# Fitting a minibinder to a NifU family SUF system FeS assembly protein

This site on a NifU family SUF system FeS assembly protein mixes greasy helical side chains with charged and polar groups. A binder must cover the greasy surface while replacing the hydrogen bonds that any buried polar groups would make with water. All structures and outcomes here are computed, not measured.

Target sequence: MSLNKLNQLYRAVVLDHASHPHHKNDLADATQSIELHNISCGDDIRVFVKITTNKVEKISFTGNGCTISQASASMMTDALTGVPITKALEECDAFFQLTMGQTVPTTTQNDLGDAAILGSLAAFPARIKCATLAWHAAKTALGGEENEYNNFE

Starting minibinder, 92 residues: QRVYEVTRERKRDVALIAKIIGFSSEEEFRRRYPEFDREIPEGSPARFELRFPSFSIVLRLEGNTLTFSVEPLEERYRKLVEELYEEVRRAV

Predicted complex (target, then binder):
Amino acid sequence: MSLNKLNQLYRAVVLDHASHPHHKNDLADATQSIELHNISCGDDIRVFVKITTNKVEKISFTGNGCTISQASASMMTDALTGVPITKALEECDAFFQLTMGQTVPTTTQNDLGDAAILGSLAAFPARIKCATLAWHAAKTALGGEENEYNNFE
Amino acid sequence: QRVYEVTRERKRDVALIAKIIGFSSEEEFRRRYPEFDREIPEGSPARFELRFPSFSIVLRLEGNTLTFSVEPLEERYRKLVEELYEEVRRAV
């Protein structure tokens, strides 16, 4: 049985990201933007990336959705800003693995920052689509190959 | 900028560690952190740390001594971190 106060702290971080999202704006100098829709939740998220010298110089998002999709998008921008593209793609894949309940090294979980809080969603499959939508959009925008996760758009 | 810390004379107990960092079972914790036993072998001094931009949690195991530390990294979480500390202090 987990401690109640830790779960309250996790919930507070998620709600803060949803209510005060980081990097929620258009990006006029974006290199690429990708919009995805989650039919199950009605979420619509567009991710903008500016790529410079194989790094994610800037990343932002716009759109509407549930608390989980908005918080996850906000957390995603924090985790991916300023990192090399190969690392950013690895972080996206790690986040997908984590939300599916798969094993992810602790150091990689720490690189995800606040987004690692969402790693407990494996028991709620509908929430996984909400949580991963922005990360799928980011992966596609960064030139990652489409995979089975993009099939639910 | 306060670190909230409790130290107890307590043998390594993976089920307690799992509970402290928010898991309902030792199995769930080991699934999430499969490297735990390799990185913190029984009987060795060890440090296990979860870092988030919003707060950090550190467990230190030194012989028969368990130290739990939690730090709010953003002021708005200070009260919740204090409440977590008090809950853990009572549990260990």
């Amino acid at each position: 049985m987990s401690l109640n106060k830790l779960n309250q702290l996790y919930r507070a971080v998620v709600l803060d990201h949803a209510s005060h999202p980081h990097h929620k704006n258009d990006l006029a100098d974006a290199t690429q933007s990708i919009e995805l829709h989650n039919i199950s939740c009605g979420d619509d998220i567009r991710v903008f990336v500016k790529i410079t010298t194989n790094k994610v110089e800037k990343i932002s998002f716009t759109g509407n959705g549930c608390t989980i999709s908005q918080a996850s998008a906000s957390m995603m921008t924090d985790a991916l800003t300023g990192v090399p593209i190969t690392k950013a793609l690895e972080e996206c894949d790690a986040f997908f693995q984590l939300t599916m309940g798969q094993t992810v090294p602790t150091t990689t979980q720490n690189d995800l920052g606040d987004a690692a809080i969402l790693g407990s969603l494996a028991a709620f499959p509908a929430r996984i689509k909400c949580a991963t939508l922005a990360w799928h959009a980011a992966k596609t925008a960064l030139g990652g190959e489409e995979n089975e996760y993009n099939n639910f758009e | 900028q306060r670190v909230y810390e409790v130290t107890r004379e307590r043998k390594r107990d993976v089920a307690l560690i799992a509970k402290i960092i928010g898991f309902s079972s030792e199995e769930e914790f080991r699934r999430r952190y499969p490297e735990f036993d390799r990185e913190i072998p029984e009987g060795s001094p060890a440090r296990f740390e979860l870092r988030f931009p919003s707060f950090s949690i550190v467990l230190r195991l030194e012989g028969n001594t368990l130290t739990f530390s939690v730090e709010p990294l953003e002021e708005r979480y200070r009260k919740l971190v204090e409440e977590l500390y008090e809950e853990v202090r009572r549990a260990v």

Each mutant is made from, and compared with, the baseline, meaning the best design so far. Residues belong to the binder unless marked as the target's.

## F55->L

Does F55->L undermine what the baseline does well? Yes, predicted binding weakens. On strand 3, F55 spreads across target L9, Y10 and V13, whereas leucine reaches only target L9. The smaller side chain probably covers too little of this greasy patch.

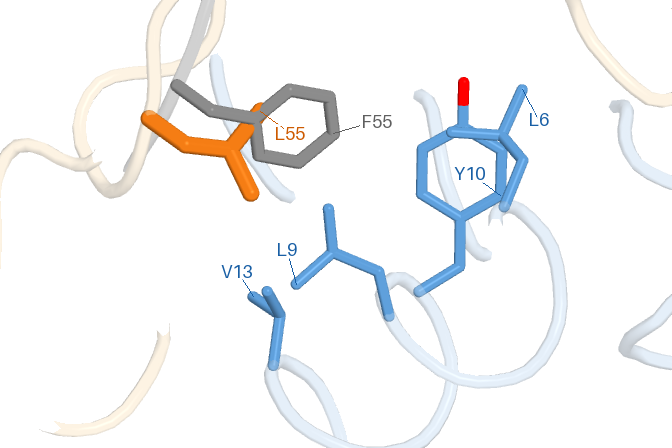
F55->L, with the old side chain gray, the new one orange, and target L6, L9, Y10 and V13 blue. Throughout, dashed lines are the polar contacts of just the one model drawn; a bond that most other predictions lack is treated as absent in the text.

## R51->P

Could R51->P cost the binder some grip? Yes, the predicted grip loosens sharply. R51 only grazes target N110, yet the mutant cannot be placed reliably on the target. Proline lacks a backbone NH and may distort strand 2.

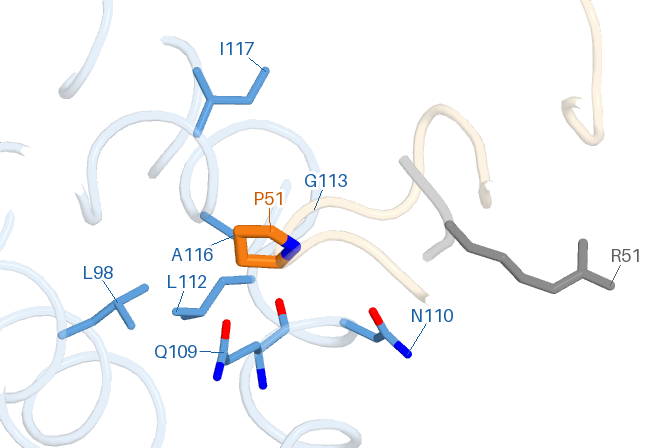
R51->P laid onto the baseline pose, near target Q109, N110 and I117.

## E49->S

What does E49->S do to binding? Predicted binding becomes much stronger, and this mutant becomes the baseline. On strand 2, glutamate brushes target N110, and serine brushes target T106 and N110. Elsewhere, I57 gains contact with target L6. Removing a long, charged side chain may let the surfaces settle together.

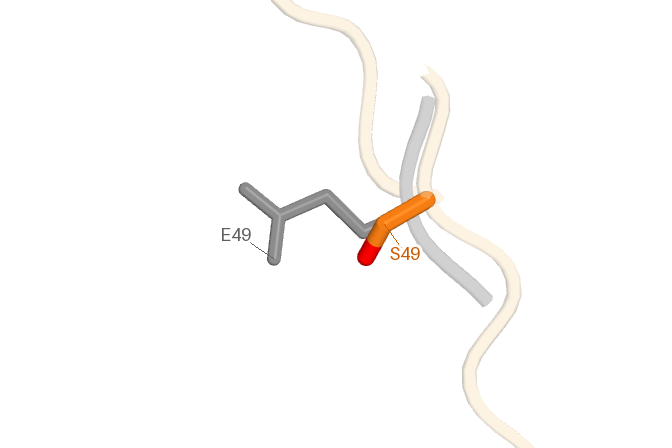
E49->S, with no target residue close enough to draw.

## F48->L

Does F48->L undermine the baseline? No, it improves predicted binding and is carried forward. F48, on strand 2, has no steady target contact, while leucine lightly touches target T106. S49 gains a backbone hydrogen bond to target N110, and R51 packs against that residue, suggesting that the strand sits better.

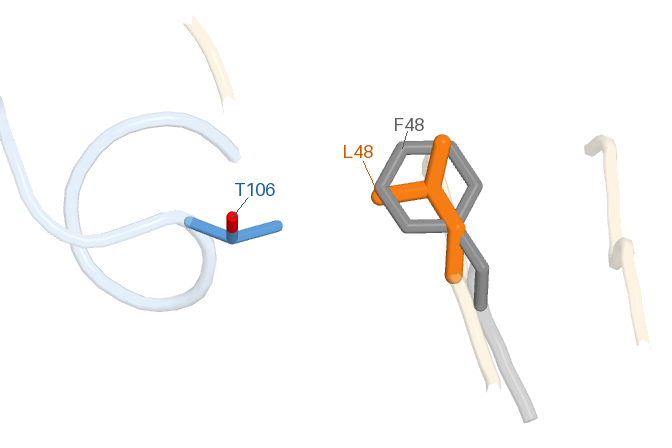
F48->L beside target T106.

## F52->A

Could F52->A loosen the binder's hold? Yes, the modelled hold is far weaker. This loop phenylalanine lies against target Y10 and I117, while alanine meets target D114 instead. L50 picks up contact with target Y10 but apparently cannot replace the ring.

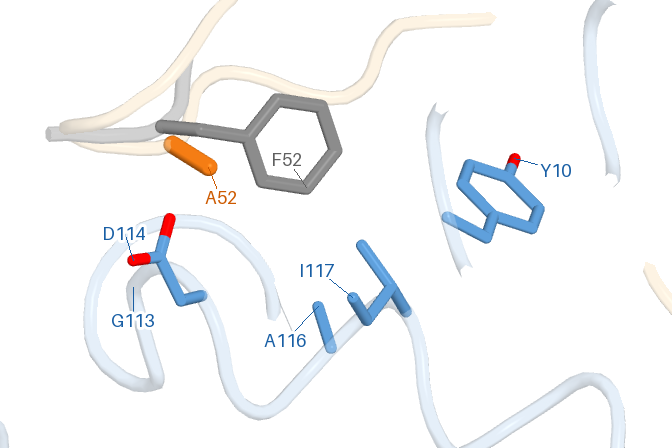
F52->A among target Y10, D114 and I117.

## Y77->F

What consequence does Y77->F have? Predicted binding becomes much weaker. Either ring on helix 4 covers target L9, A12 and V13, so local packing does not explain the drop. The hydroxyl may help position the binder, since contacts elsewhere disappear, including that of F52 with target Y10.

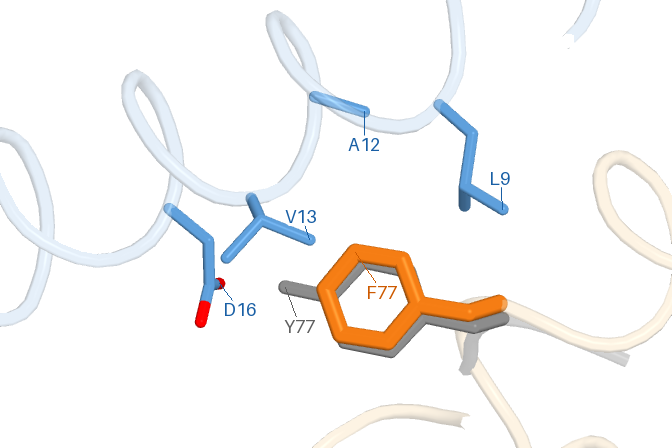
Y77->F beside target L9, A12, V13 and D16.

## L84->R

Does L84->R undercut the baseline? Yes, computed binding weakens. Leucine on helix 4 rests against target K5 and L6. Arginine meets target L9 instead, and contacts shift across the interface. A positive charge plausibly fits poorly among leucines and beside a lysine.

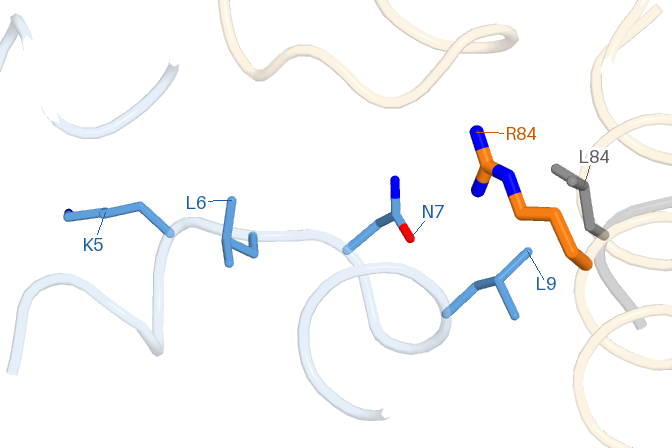
L84->R near target K5, L6 and L9.

## Y33->I

Could Y33->I cost some grip? Yes, the predicted loss is large. The loop tyrosine presses against target T106, which isoleucine hardly reaches, and R31 loses its backbone hydrogen bond to target T103. A short, branched side chain seems a poor substitute for the phenol ring.

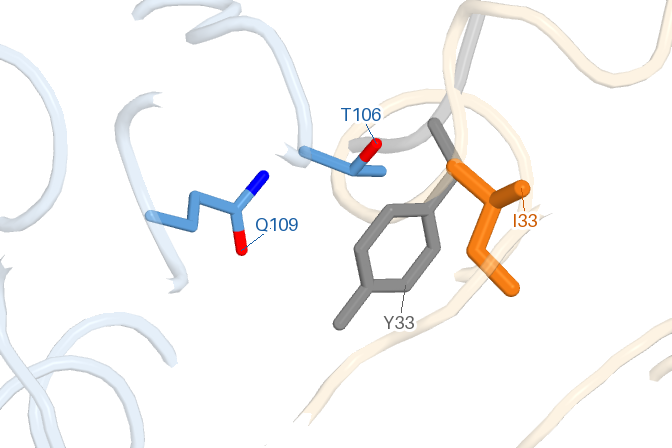
Y33->I near target T106 and Q109.

## Y33->H + F52->P

How does Y33->H + F52->P affect binding? Predicted binding falls steeply, and no dependable bound arrangement emerges. The replaced loop residues contact target T106 (Y33) and target Y10 and I117 (F52). Either edit, or both, could be responsible.

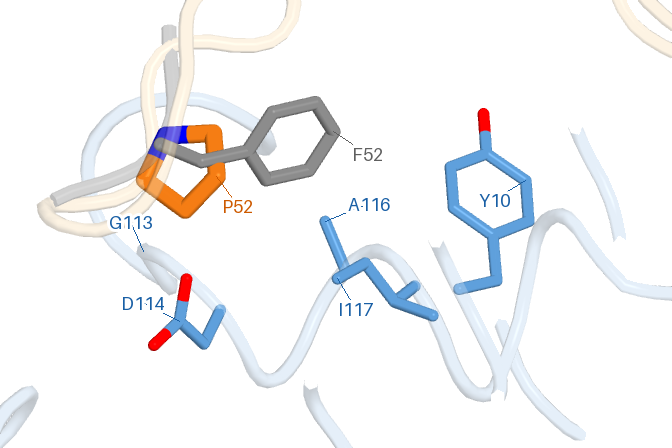
F52->P near target Y10, D114 and I117.

## I20->K

Does I20->K undermine the baseline's fit? Yes, severely, according to the prediction. On helix 1, isoleucine skims target L3 and L6, while lysine makes no lasting contact. Neighbouring K19 and G22 lose their contacts with target L3 and N7, respectively, so the charge may unsettle this segment.

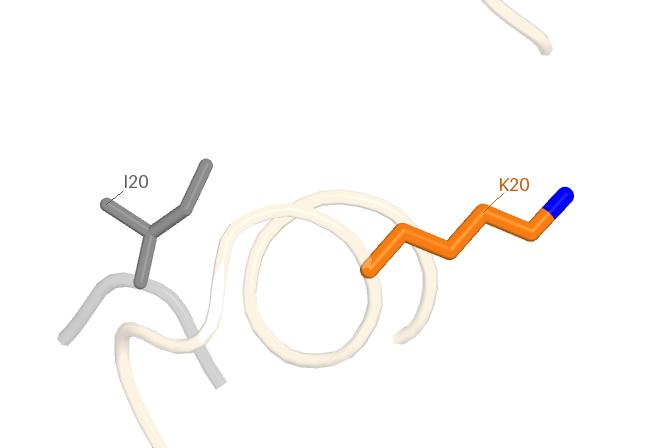
I20->K, with the old binder laid onto the new pose and no target residue close enough to draw.

## E35->L + R51->T

Could E35->L + R51->T weaken the grip? Yes, the computed grip slackens greatly. Leucine on helix 3 gives up the hydrogen bonds from E35 to target T106. Threonine only grazes target N110, where R51 both packs and forms a backbone hydrogen bond. These losses cannot be weighed separately.

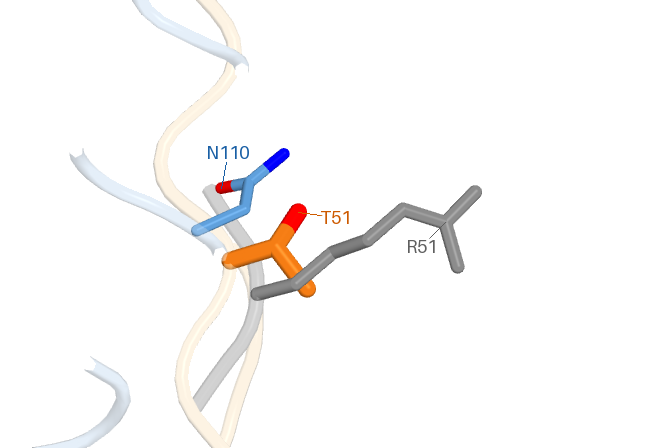
R51->T beside target N110.

## S49->T

What follows from S49->T? Binding is predicted to be much weaker. Serine makes a backbone hydrogen bond with target N110, but the threonine mutant has no trustworthy placement. As glutamate also fares poorly, this position may need a small, unbranched side chain.

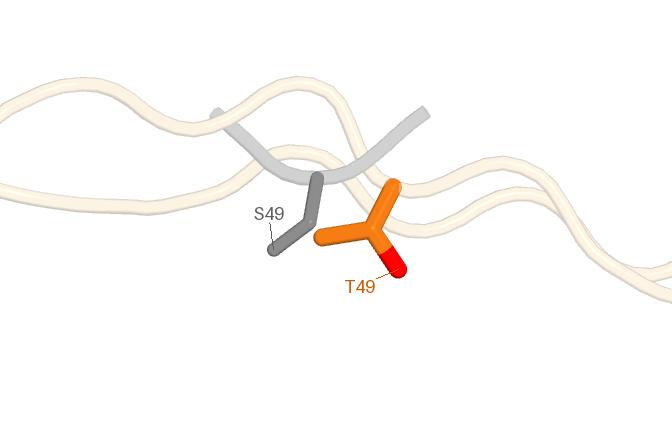
S49->T laid onto the baseline pose, with no target residue close enough to draw.

## S54->H

Does S54->H work against the baseline? Yes, predicted binding drops sharply, and the binder's position becomes uncertain. The loop serine hydrogen-bonds to target D114, and a bulky imidazole may not fit the same space.

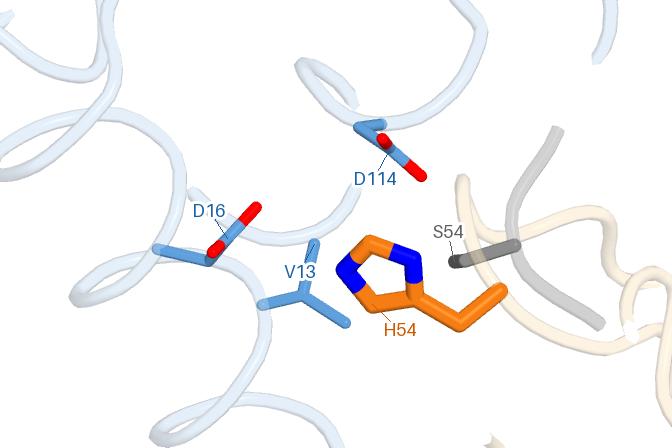
S54->H laid onto the baseline pose, near target V13, D16 and D114.

## E9->D

Could E9->D cost the binder some hold? Yes, the modelled hold loosens greatly. Neither acid on strand 1 contacts the target steadily. Contacts shift elsewhere, with R51 no longer packing against target N110, but they offer no clear explanation.

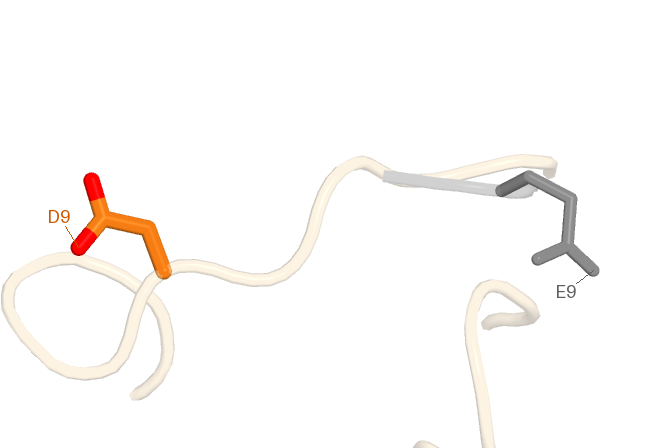
E9->D, with the old binder laid onto the new pose and no target residue close enough to draw.

## T7->S + Y33->F

What does T7->S + Y33->F do to binding? Predicted binding becomes far weaker. Position 7, on strand 1, has no steady target contact either way. Phenylalanine only brushes target T106 and Q109, whereas tyrosine packs against target T106. The hydroxyl may matter, but this pair does not isolate it.

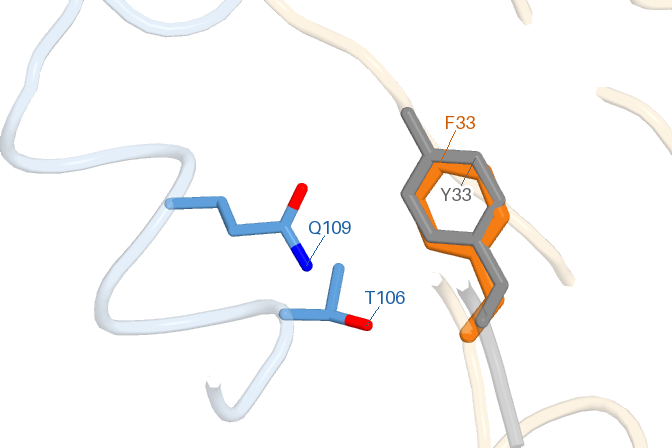
Y33->F near target T106 and Q109.

## P34->N + Y77->W

Does P34->N + Y77->W undermine the baseline? Yes, computed binding suffers heavily. Asparagine on helix 3 loses proline's contact with target T103, and the backbone hydrogen bond from R31 to that residue also goes. Tryptophan still covers target L9, A12 and V13, though either edit could contribute to the loss.

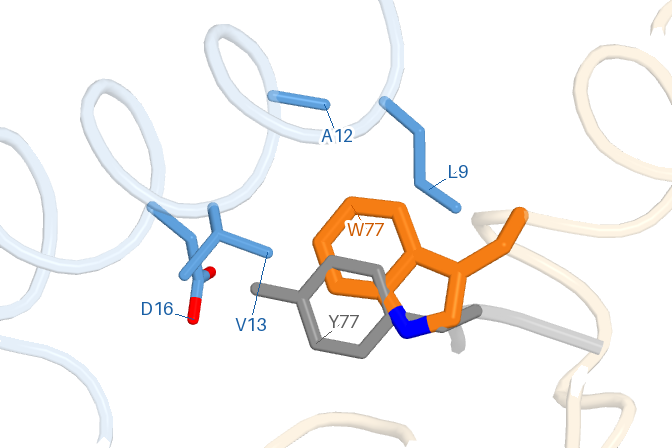
Y77->W beside target L9, A12, V13 and D16.

## I21->L + P53->R

Could I21->L + P53->R cost some grip? No, the predicted grip tightens, and both edits are kept. On helix 1, I21 grazes target L6 and Y10, and leucine grazes only target L6. In the loop, proline rests on target G113 and D114, while arginine forms a salt bridge with target D78 and a backbone hydrogen bond with target D114. Y77 also gains a hydrogen bond to target D16. The charge pairing is a plausible cause, but neither edit is tested alone.

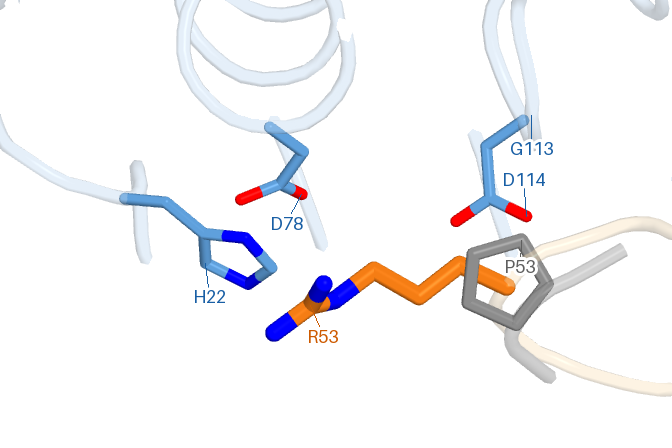
P53->R near target H22, D78, G113 and D114.

## The best design and what this target favors

The best design carries I21->L + F48->L + E49->S + P53->R. Its interface is modelled with confidence, and its predicted binding is far better than that of the start.

Final sequence: QRVYEVTRERKRDVALIAKILGFSSEEEFRRRYPEFDREIPEGSPARLSLRFRSFSIVLRLEGNTLTFSVEPLEERYRKLVEELYEEVRRAV

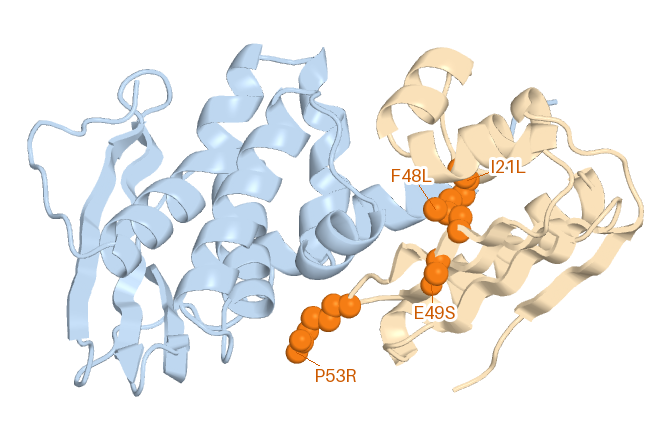
The final complex, with the target pale blue, the binder pale orange, and side chains that differ from the start as orange spheres.

The predictions favor broad nonpolar cover over target L6, L9, Y10, V13 and I117, supplied by phenylalanine at binder positions 52 and 55, tyrosine at 77 and leucine at 84. Near target T103 and T106, they favor keeping Y33, P34 and the hydrogen-bonding E35, although only Y33 is tested alone.

Strand 2 does best with leucine at 48, a small serine at 49 and arginine retained at 51, an arrangement that forms backbone hydrogen bonds with target N110. Facing the acidic target D78 and D114, the favored loop has serine at 54 and, with less certainty, arginine at 53.

The predictions disfavor trimming the aromatic rings, removing the Y77 hydroxyl, putting proline at 51, enlarging either serine, and placing positive charge at 20 or 84. Even conservative edits away from the interface, such as E9->D, deserve caution.